# Replacements in a minibinder against a Rhizobium VirK family protein

The starting design was a 64-residue minibinder directed at a VirK family protein from Rhizobium. All structures and binding outcomes here came from computation, and none was measured.

Target sequence: MLRRLIGSSVALLVVFGPAPAQEPTRVPEFDEIVGALSQAKQVTVIIDFSRCIGSLDSAPPRILAGLKIQSFMVVDGDQIAFSDAHATLDKDGKPFTDYVRYHVNREGIVEIRHSMVHTGGLAIKPAETYRCSIGNAAHFIW

Starting design: DKIIEILKKLTKDKDAKIANDAWFALAMYLQEKGMELTKKEKKEHKKTHLKYEAEKDASGNPFN

In silico complex, binder last:
Amino acid sequence: MLRRLIGSSVALLVVFGPAPAQEPTRVPEFDEIVGALSQAKQVTVIIDFSRCIGSLDSAPPRILAGLKIQSFMVVDGDQIAFSDAHATLDKDGKPFTDYVRYHVNREGIVEIRHSMVHTGGLAIKPAETYRCSIGNAAHFIW
Amino acid sequence: DKIIEILKKLTKDKDAKIANDAWFALAMYLQEKGMELTKKEKKEHKKTHLKYEAEKDASGNPFN
Repeated sequence: MLRRLIGSSVALLVVFGPAPAQEPTRVPEFDEIVGALSQAKQVTVIIDFSRCIGSLDSAPPRILAGLKIQSFMVVDGDQIAFSDAHATLDKDGKPFTDYVRYHVNREGIVEIRHSMVHTGGLAIKPAETYRCSIGNAAHFIW
Repeated sequence: DKIIEILKKLTKDKDAKIANDAWFALAMYLQEKGMELTKKEKKEHKKTHLKYEAEKDASGNPFN
């Protein structure tokens, strides 16, 4: 690579501006995401929660989150489902599980349902739901 | 805007799922235009959401 930049004509220098990896990421369609997952590609979803629509009256959190999708289901050919679970402690040191469920629909919306459940199955509070549009708040990369 | 009018009507639907879906659609449509729900509307969305979540819990369906 480096050797060709020096020995090439001035025209090559004009053609090779900033790296082409800087091109805007195209918004993948639902079937492309299914295809990537089905071919066992490492698909990452990046969520900017500040750009999602939340179901509570508080402002969406200023959180940028990333998840490598390991296990998934395609349900009825029109929804991709995947999830993540984290065991943690509340402010009083009591154990709870933080469940995050993702549903991707054909319209390009990622629905994220966030539930916190104490050991023993009692919900800490009502589930929070976010809807995040692909290309704006949610980005699938592979 | 005809879309806003339709969505606002659907937010008042007696079916909690339809009303909740309409609130999200309205908020997302407004966001595309650089706008957002009013403070009052956000409170109404929250009320609708909590009603829908309670109905799902009562249904006994593990996939809701």

The binder's second helix laid F24, A27, M28 and Q31 against target I53, an exposed loop residue, and D21 formed a salt bridge with target R131. The third helix followed the same loop, with K42, H45, K46 and H49 along target S55, L56 and D57. Farther on, binder E53 and K56 lay near target R113. Each mutant was made from the current lead, initially this design, and compared with it.

## A27->E/Q31->S/K42->R

Binder A27 and Q31 both rested on target I53, Q31 also hydrogen-bonded to the backbone of target R51, and K42 touched target D57.

Under these replacements, the predicted interface became far weaker, and the mutant was dropped. It had no reliable docked position. Crowding target I53 with a charge or losing the glutamine's reach may have hurt, but the effects were not separated.

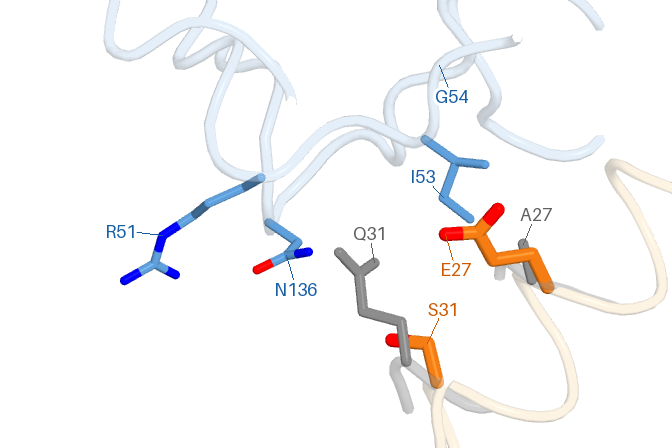
Q31->S and A27->E near target R51, I53, G54 and N136, with old side chains gray, new ones orange and target residues blue. Each close-up shows one of several predicted models, with close polar atoms joined by dashes; the text follows the consensus of the predictions, so the two can differ.

## E53->R

Binder E53, on the third helix, formed a salt bridge with target R113.

Predicted binding improved, and this mutant became the current lead. The new arginine lay against target R113 despite their like charges. Binder H49 exchanged a hydrogen bond to the backbone of target A127 for one to T129, and the backbone of binder N64 reached target R113, while F24 lost touch with target G54 and T129. Arginines can stack their flat ends, which may have helped outweigh the lost salt bridge.

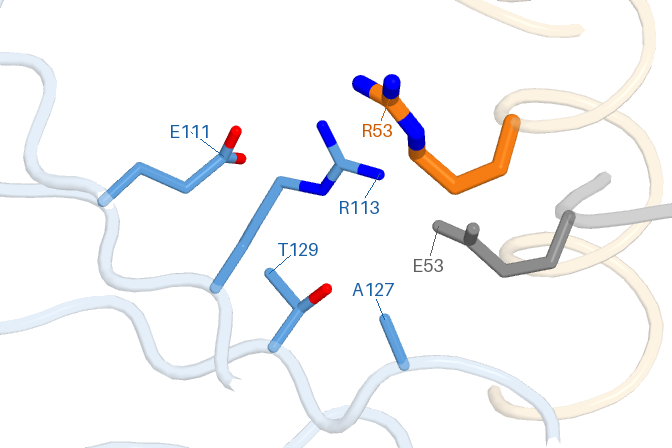
E53->R with target E111, R113, A127 and T129.

## K42->R

In the current lead, binder K42 only grazed target D57.

The computed outcome was positive for binding, and the replacement was carried forward. R42 settled against target D57. Arginine's broad, charged end probably met this acidic stretch of loop more readily than lysine's small tip.

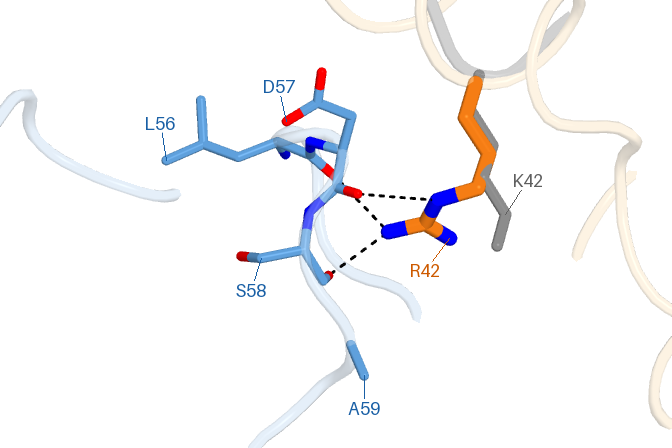
K42->R with target L56, D57, S58 and A59.

## K47->E

Binder K47 sat on the third helix without a lasting target contact.

The replacement was predicted to leave the binder neither tighter nor looser, and it was not kept. E47 also stayed clear of the target, which probably explained why a charge reversal was tolerated.

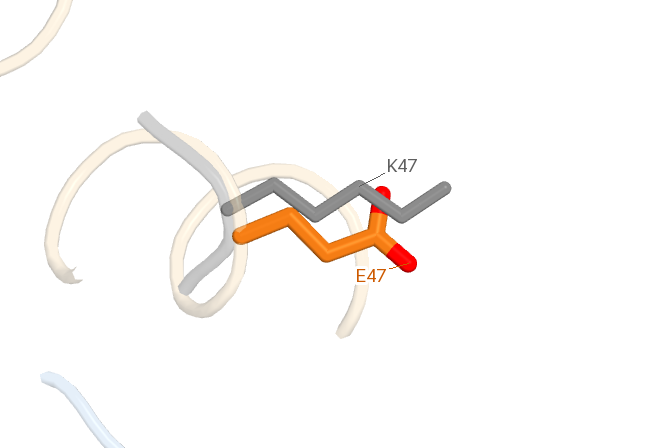
K47->E, with no target residue close enough to draw.

## E36->S

Binder E36 lay in the loop between the second and third helices, with no consistent hold on the target.

With serine there, the modelled interface became weaker, so E36 stayed. S36 made no regular contact either, and the contacts did not explain the loss.

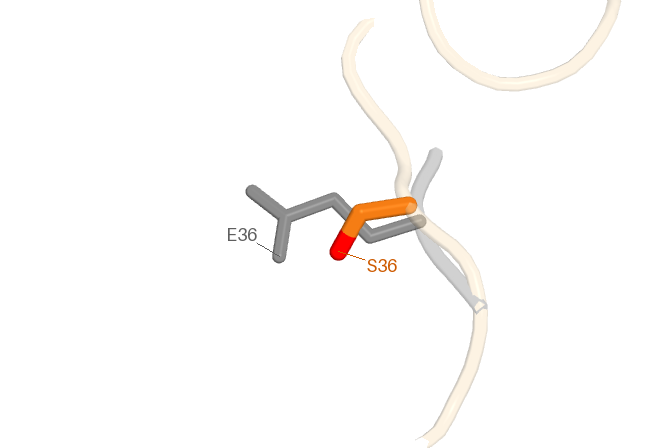
E36->S, with no target residue within drawing range.

## M28->I

From the second helix, binder M28 spanned target I53, I109 and R131.

Predicted binding deteriorated, and methionine was retained. I28 reached only target I53, and a backbone hydrogen bond from binder P62 to target R101 disappeared. Isoleucine was hydrophobic too, but its shorter, branched shape apparently could not cover the patch.

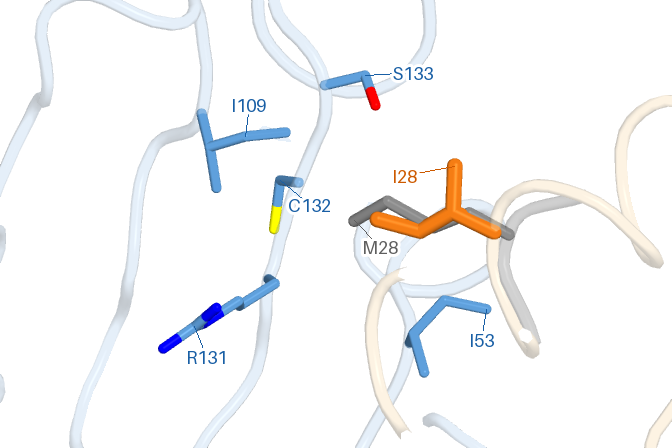
M28->I with target I53, I109, R131, C132 and S133.

## H49->N

Binder H49, on the third helix, lay against target S55 and T129 and hydrogen-bonded to the latter.

The computed result was strongly negative for binding, and the mutant was set aside. N49 touched and hydrogen-bonded to target S55 but lost T129. Binder F24 picked up target T129 and H45 moved onto target S55, while P62 lost its bond to target R101. The histidine ring probably bridged the target's loop and strand in a way the smaller amide could not.

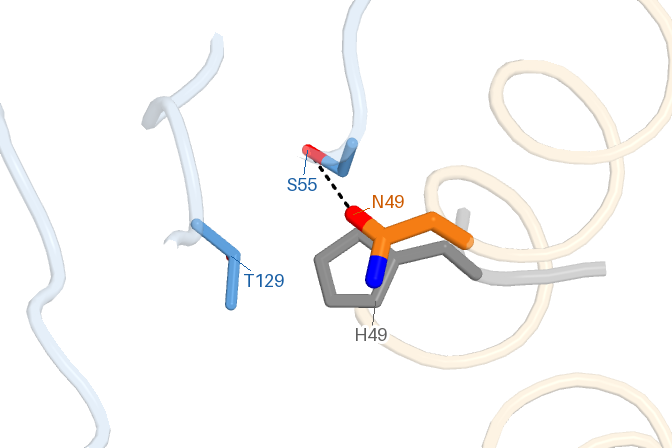
H49->N with target S55 and T129.

## R53->I

Binder R53 lay alongside the similarly charged target R113.

Isoleucine was predicted to make a much looser binder, and R53 stayed. No dependable binding arrangement emerged. Removing the like charge brought no benefit, suggesting that arginine's length and flat, polar end mattered more than any repulsion.

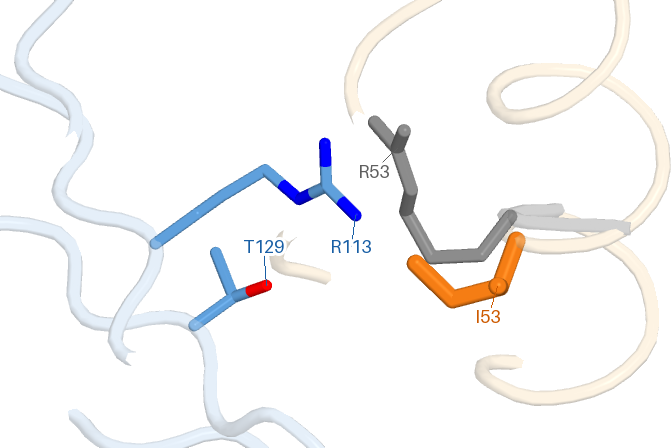
R53->I with target R113 and T129, the mutant overlaid on the earlier design's pose.

## K46->G

Binder K46 leaned on target L56 from the third helix.

Under this replacement, the predicted interface weakened sharply, and lysine was kept. The mutant could not be placed on the target with confidence. Glycine removed the long side chain that covered the leucine and may also have destabilized the helix.

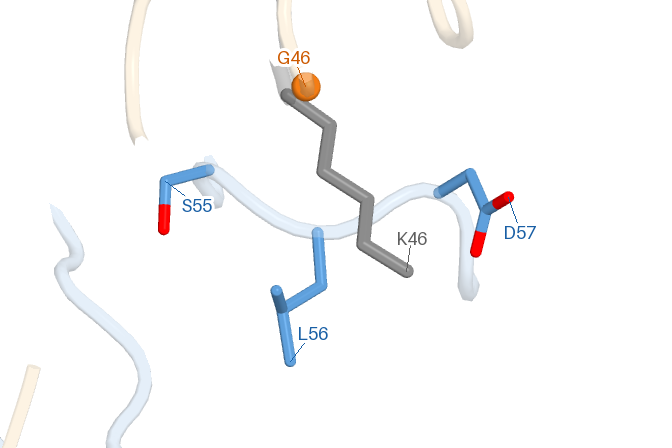
K46->G with target S55, L56 and D57, the mutant superimposed on the earlier design's pose.

## P62->V/F63->K/N64->R

These residues ended the binder's tail. Their backbones hydrogen-bonded to the target's strands: P62 to R101, F63 to H103, and N64 to R101 and R113. The F63 ring also covered target M73.

Predicted binding deteriorated greatly, and the original tail was retained. None of the new residues held a stable contact. Losing the ring, freeing the proline's bend or bringing positive charges toward target arginines could each have released the tail.

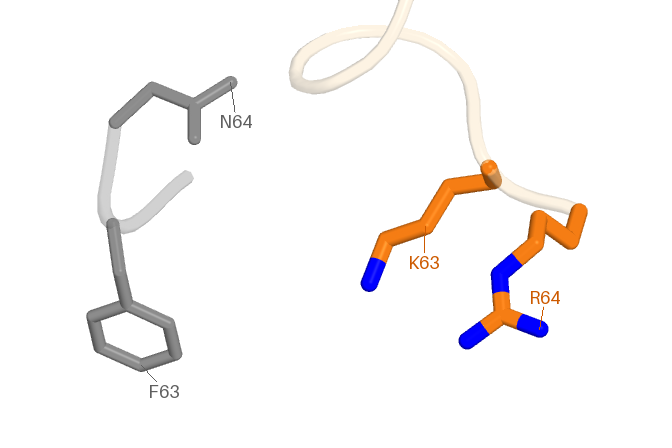
F63->K and N64->R, with the old binder overlaid on the new pose and no target residue near enough to draw.

## F24->D

Binder F24, on the second helix, nestled among target I53, S55 and R131.

The computed outcome was heavily negative for binding, and the mutant was discarded. Its position on the target was uncertain. Although aspartate could in principle pair with target R131, a short, charged group was probably a poor substitute for a broad ring beside target I53.

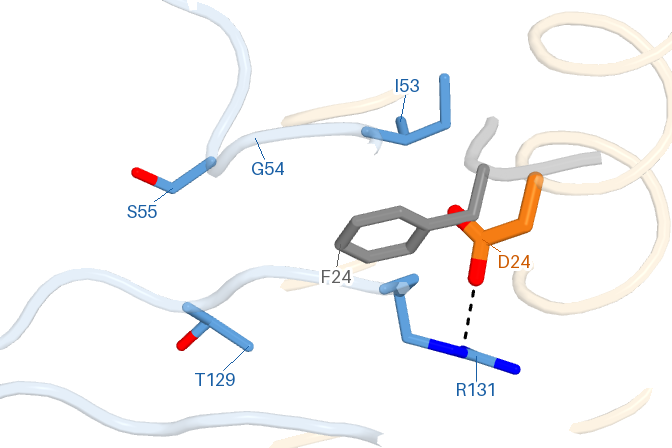
F24->D with target I53, G54, S55, T129 and R131.

## M28->E/K39->E/R53->Q

Binder M28 covered target I53, I109 and R131, and R53 met target R113. K39, on the third helix, had no persistent contact.

Together the replacements were predicted to loosen binding greatly, and none was kept. No trustworthy complex was obtained. A charge on the hydrophobic patch and the loss of the arginine pairing were both plausible causes, though neither was isolated.

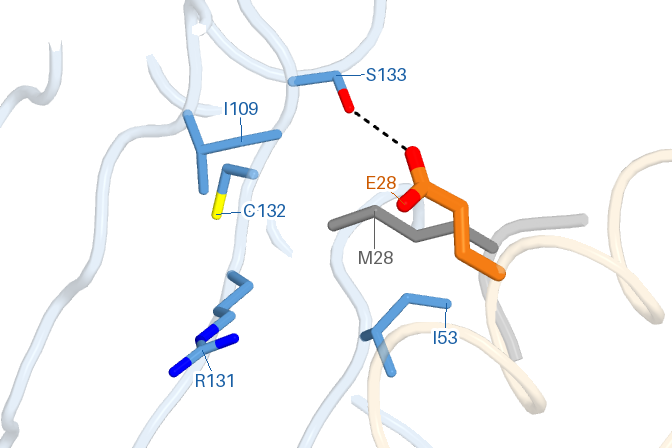
M28->E with target I53, I109, R131, C132 and S133.

## A27->S

Binder A27 set its methyl group against target I53.

With serine, the modelled interface became weaker, so alanine remained. S27 still touched target I53, but binder P62 lost its backbone bond to target R101. A hydroxyl probably suited this nonpolar contact less well, and serine also tends to favor helices less than alanine.

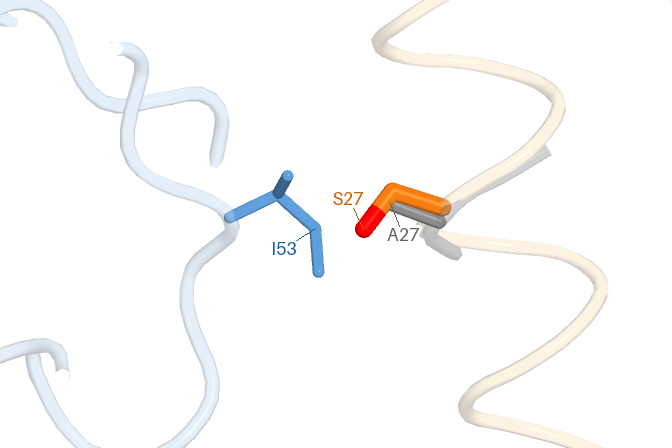
A27->S with target I53.

## K43->E

Binder K43, on the third helix, just brushed target D57.

Predicted binding held steady, and the current lead stood. E43 made no lasting contact. Binder R42 slipped off target D57, and the backbone bonds from binder P62 and N64 to target R101 and R113, respectively, were lost. Those contacts were apparently dispensable here, which cautioned against blaming other losses on the P62 bond.

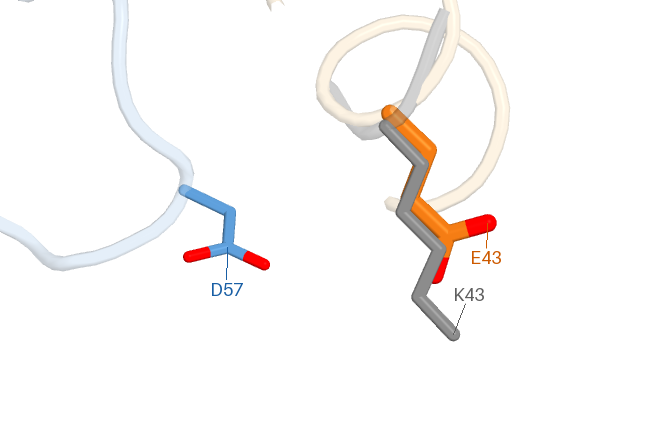
K43->E with target D57.

## K33->N/H45->F/N61->D

Binder H45, on the third helix, skimmed target I53, G54 and S55. Neither K33 on the second helix nor N61 in the tail engaged the target consistently.

The computed outcome was positive for binding, and this mutant became the current lead. F45 sat against target I53 and S55, and binder H49 added a hydrogen bond to target S55, while P62 lost its bond to target R101. N33 and D61 stayed out of steady contact. A larger, more hydrophobic ring beside target I53 was a plausible explanation, but no single replacement could be credited.

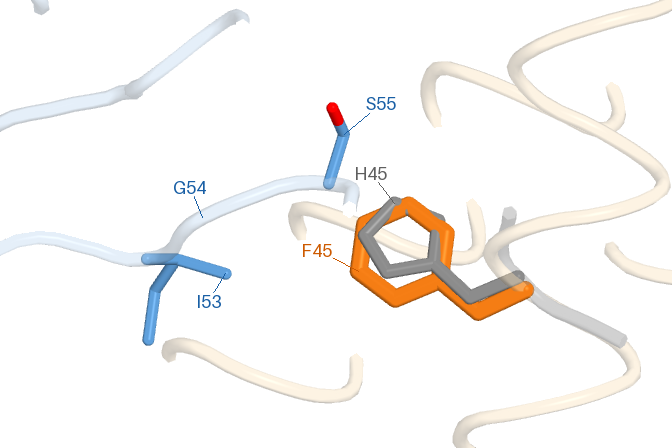
H45->F with target I53, G54 and S55.

## M28->Q/K46->N/H49->S

Binder M28 spanned target I53, I109 and R131. K46 lay on target L56 and now formed a salt bridge with target D57, while H49 hydrogen-bonded to target S55 and T129.

These replacements were predicted to give a far looser binder and were not adopted. Of those target partners, Q28 kept only I53, N46 only L56 and S49 only S55. Binder F45 gained target G54, and the binder's own D57 paired with target R113. The combined loss of reach probably outweighed those gains.

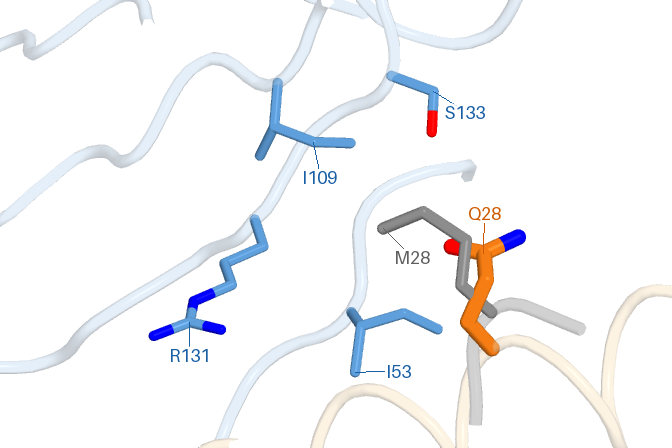
M28->Q with target I53, I109, R131 and S133.

## M35->R

Binder M35 lay in the loop after the second helix and had no regular target partner.

With arginine, the predicted interface was neither stronger nor weaker, and methionine stayed. R35 found no partner either, so the added charge probably had little to act on.

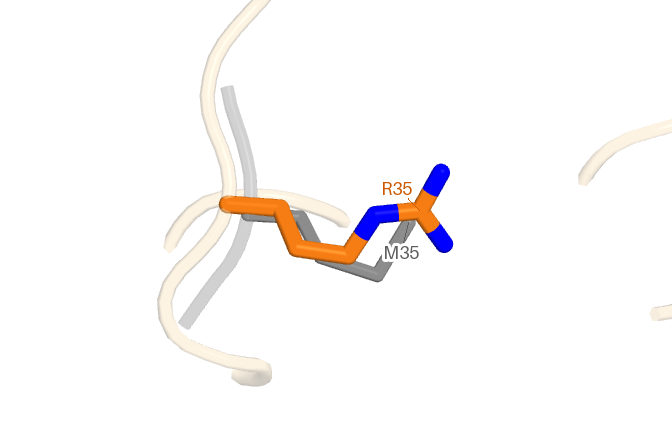
M35->R, with no target residue close enough to show.

## The final design and the target's preferences

The best design carried K33->N/K42->R/H45->F/E53->R/N61->D. Its predicted binding was far better than the starting design's, and its interface was modelled with confidence.

Final design: DKIIEILKKLTKDKDAKIANDAWFALAMYLQENGMELTKKERKEFKKTHLKYRAEKDASGDPFN

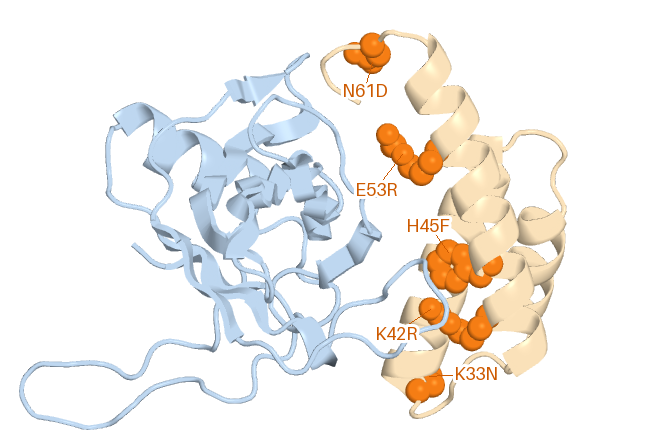
The whole final complex, with the target pale blue, the binder pale orange and side chains that differ from the start as orange spheres.

The predictions favored a hydrophobic cluster around target I53: an aromatic ring at binder position 24, a small nonpolar residue at 27 and a long, flexible methionine at 28, reaching target I109 and R131. F45 joined this cluster, though it was tested only with other replacements. Binder Q31 bordered it, and D21, never varied, kept its salt bridge with target R131.

Along the target's loop, the predictions favored arginine at binder position 42, which finally touched target D57 and hydrogen-bonded to the backbone of G54 and L56. They also favored lysine at 46 across target L56 and D57, histidine at 49 bridging target S55 and T129, and arginine at 53 against target R113. The tail was best left intact, with binder F63 on target M73.

The changes to avoid, by these predictions, were polar or charged groups against target I53, shorter side chains at the bridging positions, and choices based on charge pairing alone. Binder positions 35, 43 and 47 tolerated the charge changes tried, but position 36 showed that even a residue without target contacts could carry a predicted cost.